Client: My target is a resolvase domain-containing protein from Enterobacteriaceae.

Target sequence: MNVRIYCRASTEGQHADRALTSLREFSKLKGWQIAGEYIENASGAKLERIELMRLLSEAQPGDLLLVEAIDRLSRLEHSAWVELKDTLNRKGLIIVSMDLPTSWQMVEMAGNDLTSGILRAVNAMLIDILATMARQDYETRRKRPTARHRAG

Starting nanobody, with both chains numbered sequentially: QVQLQESGGGLVQPGGSLRLSCAASGRTFSTDLMSWFRQAPGKEREFVAVANLGGDVTFYADSVQGRFTVSRDDAKNTVYLQMNSLKPEDTAVYYCAIYRRLSLYDSKSYWGQGTQVTVSA

Consultant: The structures and binding effects are all computed, and none has been tested experimentally.

Client: Relative to the starting nanobody, would Y99H be expected to raise or lower binding?

Consultant: Raise it, most likely. In CDR3, Y99 rests against target I50. Histidine keeps that contact, reaches target L47 and forms a backbone hydrogen bond with target R54. Elsewhere, binder N52 gains a hydrogen bond to target S57, and binder R101 a salt bridge to target E51. The smaller ring may let the loops settle better. This candidate becomes the working design.

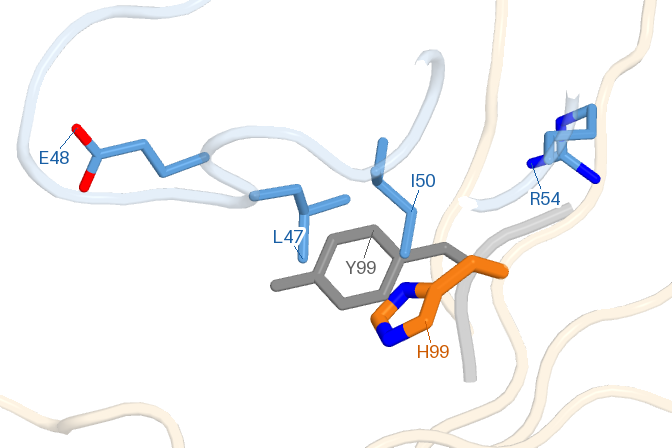
Y99H beside target L47, I50 and R54, with the old side chain gray, the new one orange and target residues blue. Here and below, any dashes link polar atoms that lie close in one sampled model; the text goes by what most predictions agree on, which may be fewer bonds.

Client: What is the net effect of adding V50T/V57M/R101Y?

Consultant: A large predicted loss in binding. In CDR2, both valines touch target M53, while R101 in CDR3 bonds to target E51 and the E37 backbone. Tyrosine cannot supply that salt bridge, but the candidate has no reliable modeled placement, and no single mutation can be blamed.

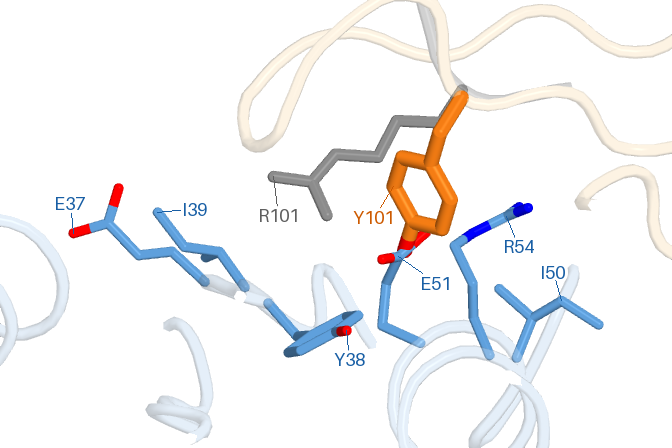
R101Y overlaid on the earlier pose, near target E37, E51 and R54.

Client: Is L33Q/N52Y/Y105H worth synthesizing if I want tighter binding?

Consultant: No, it is predicted to bind far worse. Binder L33, in CDR1, lies against target I50, M53 and R54, while binder N52 and Y105 hydrogen-bond to target S57 and D17, respectively. Polar glutamine may suit that largely greasy patch poorly, though the new contacts are too uncertain to read.

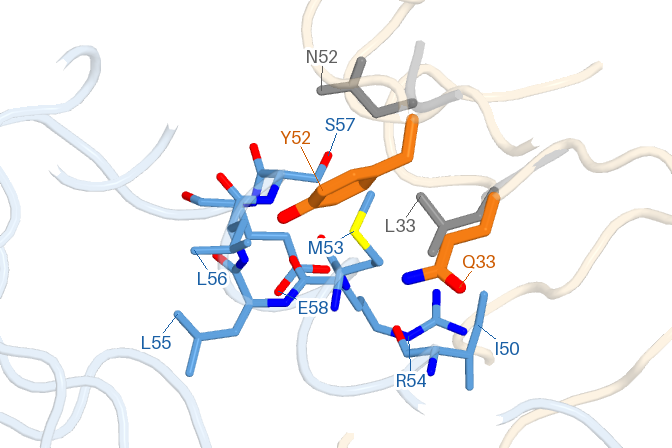
L33Q and N52Y overlaid on the earlier pose, near target I50, M53, R54 and S57.

Client: What does T58Q do to affinity?

Consultant: Nothing meaningful; predicted affinity holds steady. This CDR2 threonine only grazes target M53 and E83, and glutamine likewise skims S79 and E83. Binder Q65 gains a hydrogen bond to target S79, and binder F59 trades target E83 for S79. The mutation is not kept.

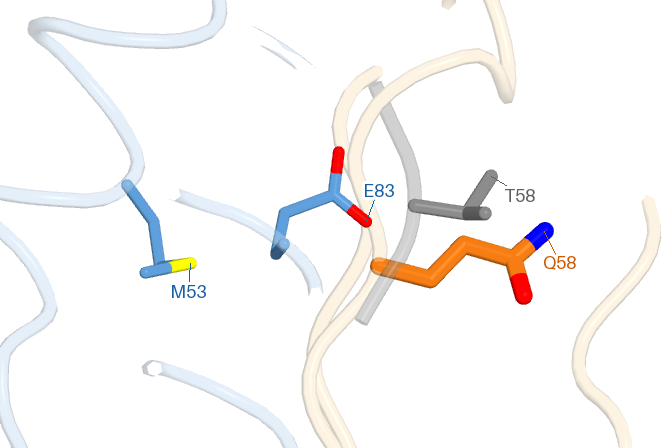
T58Q with target M53 and E83.

Client: What happens to binding with T58M/L104F/Y105Q?

Consultant: It is expected to fall sharply. Binder T58 is peripheral, but L104 and Y105 in CDR3 cover target I39, with L104 also against E37 on the same strand. Reshaping that pair may spoil the fit, although no dependable arrangement emerges to show it.

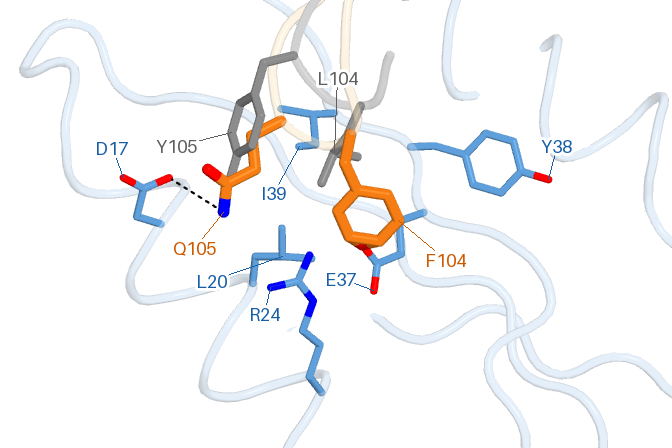
L104F and Y105Q with target D17, E37 and I39.

Client: Would L33Y be expected to raise or lower binding relative to the working design?

Consultant: Lower it greatly, according to the prediction. Leucine fits against the target helix bearing I50, M53 and R54, whereas the tyrosine candidate cannot be placed with confidence. A rigid ring may be too bulky there.

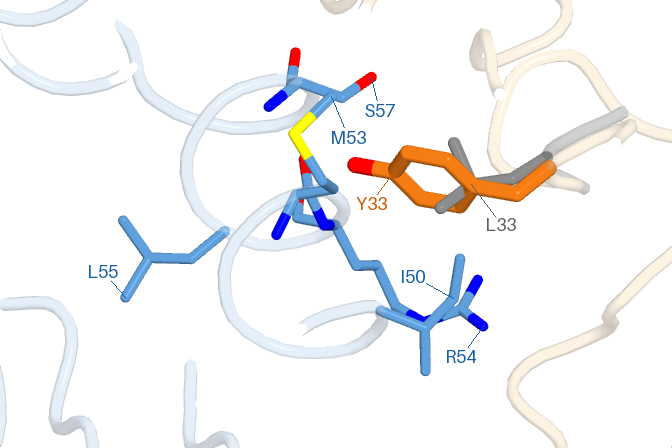
L33Y overlaid on the earlier pose, near target I50, M53 and R54.

Client: What is the net effect of Y105T?

Consultant: No net effect is predicted. Tyrosine's hydrogen bond to target D17 and its packing against I39 give way to light brushes with target I39 and N41. Those tyrosine contacts therefore seem dispensable, but with nothing gained, Y105 stays.

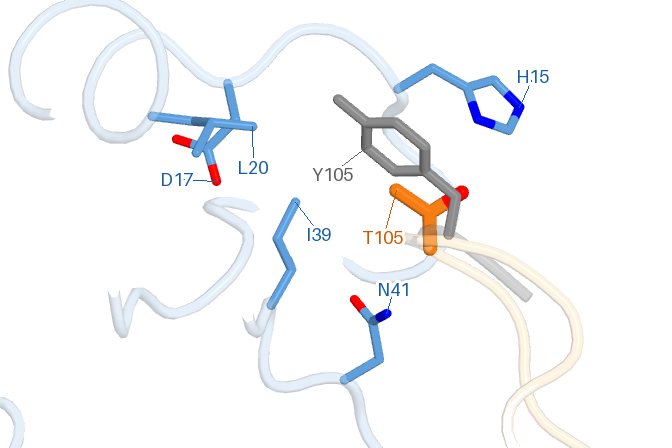
Y105T with target D17, I39 and N41.

Client: Is F59H/R101I/Y105R worth making for tighter binding?

Consultant: No, its predicted binding is much weaker, with no trustworthy pose. Binder F59, in CDR2, lies against target M53, A80 and E83, and histidine would make that contact more polar. Isoleucine cannot keep R101's salt bridge to target E51, and arginine replaces the ring beside target I39. Any of these could contribute.

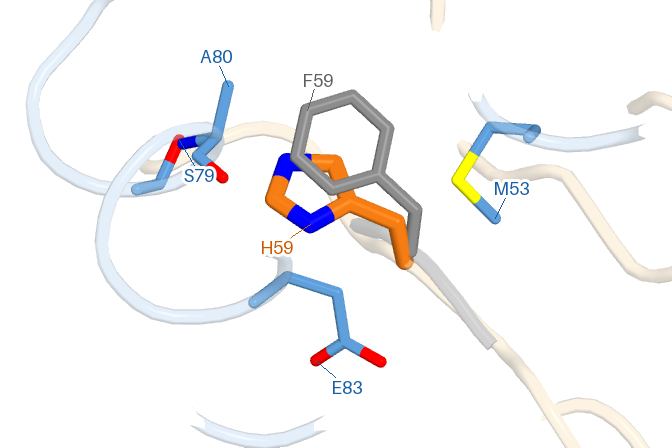
F59H overlaid on the earlier pose, near target M53, A80 and E83.

Client: What does L33W do to affinity?

Consultant: It lowers predicted affinity substantially. Tryptophan keeps leucine's contacts with target I50 and R54 but exchanges M53 for S57, and the nanobody shifts. Binder N52 loses its hold on target S57, and framework F37 leaves target L47. The large ring seems to fit only by displacing its neighbors.

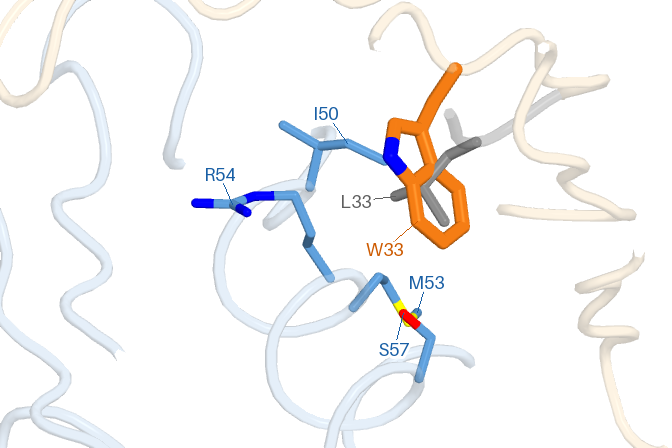
L33W with target I50, M53, R54 and S57.

Client: What happens to binding in the L33F/D56S/T58H candidate?

Consultant: It likely drops steeply, and the modeled placement is unreliable. Phenylalanine puts another ring at binder position 33, serine removes the charge that pairs CDR2's D56 with target K91, and histidine replaces the lightly engaged T58. The first two are plausible causes, but their effects cannot be separated.

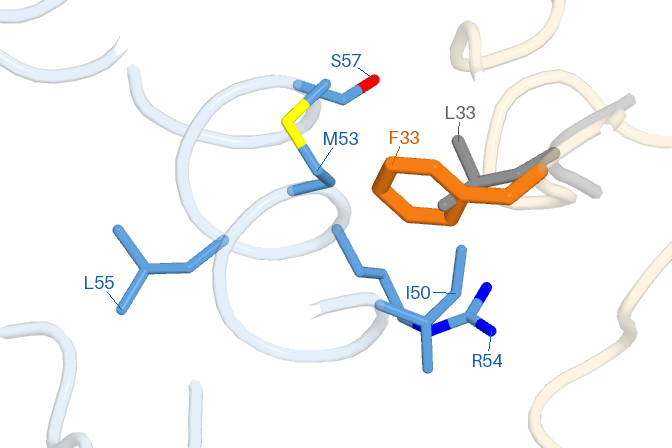
L33F overlaid on the earlier pose, near target I50, M53 and R54.

Client: Would V50T alone raise or lower binding?

Consultant: Neither; binding is predicted to stay about the same. Threonine has nearly valine's shape and still sits against target M53. The loss with V50T/V57M/R101Y thus probably comes from the other mutations or the combination. The working design keeps V50.

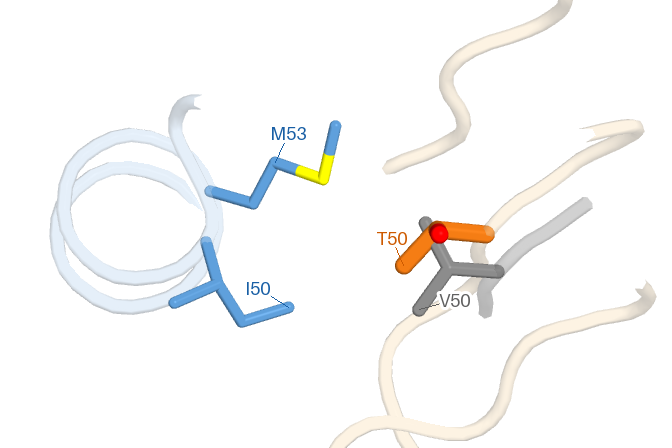
V50T with target I50 and M53.

Client: What is the net effect of N52S/V57L/R101I?

Consultant: A large net loss in predicted binding. Binder N52 bonds to target S57, binder V57 nestles against target M53, L56 and S57, and binder R101 pairs with target E51. Where the replacements sit is unresolved. Every candidate lacking R101 fares badly, which suggests that it matters, although each carries other mutations too.

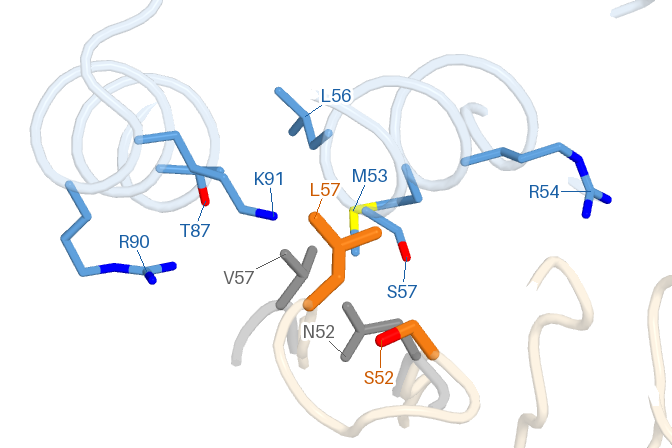
V57L and N52S overlaid on the earlier pose, near target M53, L56 and S57.

Client: Is L33M worth synthesizing for tighter binding?

Consultant: No, it is expected to bind worse, though the loss is smaller than with the aromatic rings. Methionine retains target M53 and R54 but loses I50. Binder N52's hydrogen bond to target S57 also goes, as does binder V57's contact with target M53. Leucine's branched shape appears to matter as well as its greasiness.

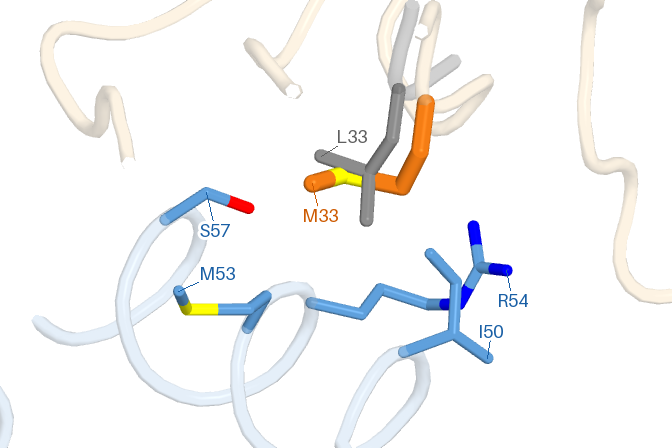
L33M with target I50, M53, R54 and S57.

Client: What does V57Y/T58G/S109G do to affinity?

Consultant: It greatly lowers predicted affinity, leaving no credible pose. Binder T58 and CDR3's S109 hardly reach the target, whereas V57 sits against its helix. Tyrosine might crowd that site, or the glycines might loosen their loops; the contacts cannot settle which.

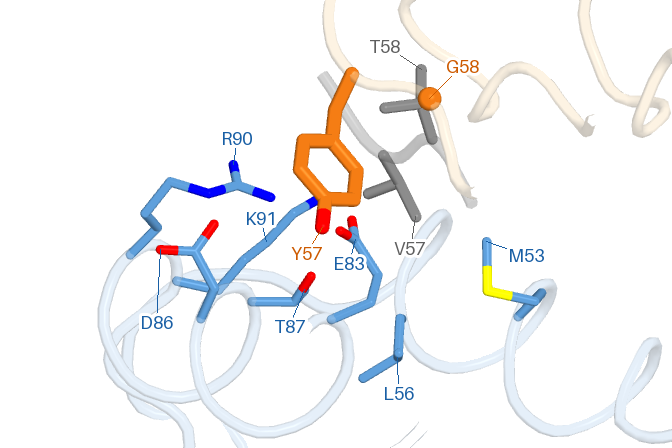
V57Y and T58G overlaid on the earlier pose, near target M53, L56 and E83.

Client: What happens to binding with S35L/T58Q/S109Y?

Consultant: It is predicted to go up. In CDR1, S35 has no stable target contact, but leucine reaches target I50, extending the hydrophobic packing. Binder S109 merely skims target L47, whereas tyrosine lies against target K46, whose long side chain can suit a ring. Binder Q58 only grazes target E83.

Binder W111 also gains contact with target K46, binder T31 meets target E58, and binder H99 gains a hydrogen bond to target R54. In exchange, binder V57, F59 and H99 lose target M53, E83 and L47, respectively. Since T58Q alone looks neutral, S35L and S109Y are the likelier contributors, though neither is isolated. All three are carried forward.

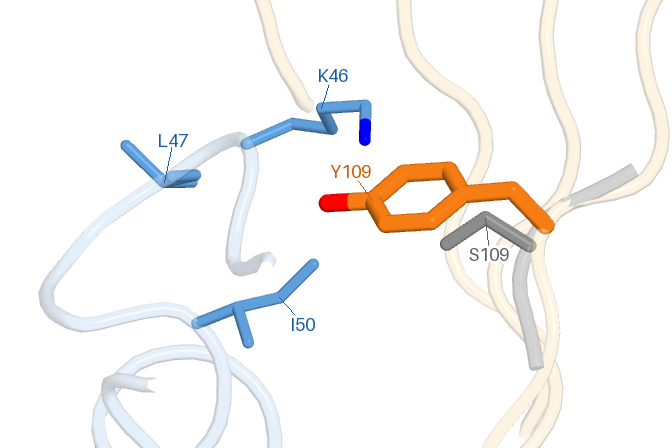
S109Y with target K46, L47 and I50.

Client: Which design is best overall?

Consultant: The one carrying S35L/T58Q/Y99H/S109Y. It is predicted to bind far better than the starting nanobody, with moderate confidence in its modeled interface.

Its sequence: QVQLQESGGGLVQPGGSLRLSCAASGRTFSTDLMLWFRQAPGKEREFVAVANLGGDVQFYADSVQGRFTVSRDDAKNTVYLQMNSLKPEDTAVYYCAIHRRLSLYDSKYYWGQGTQVTVSA

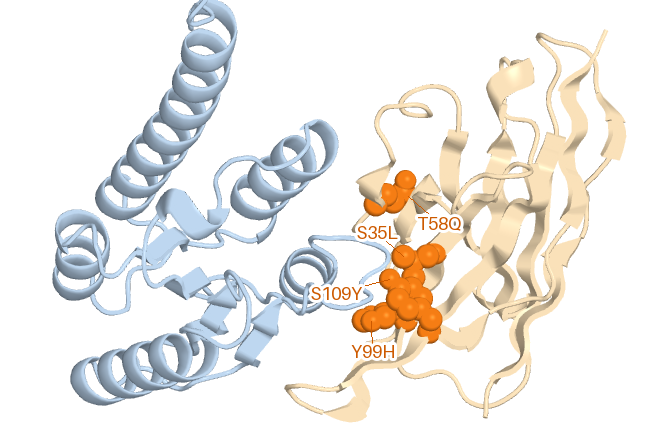
The whole final complex, with the target pale blue, the binder pale orange and the S35L/T58Q/Y99H/S109Y side chains as orange spheres.

Client: What does this target want from a binder?

Consultant: The predictions favor closely fitted hydrophobic side chains around target L47, I50 and M53. Binder position 33 prefers leucine, and 99 prefers histidine to tyrosine, with V50 and F59 covering more of the patch. Leucine at 35 and tyrosine at 109, introduced together, add packing against target I50 and K46.

Around that core, they favor keeping binder V57 against target L56, along with the polar pairings: binder N52 with target S57, binder D56 with target R90 and K91, and binder R101 with target E51. Support for these positions, and for F59, comes only from contacts and combined mutations.

Threonine at binder 50 or 105 and glutamine at 58 look tolerable individually. The predictions disfavor aromatic rings or methionine at 33, and combinations that replace several established contacts at once.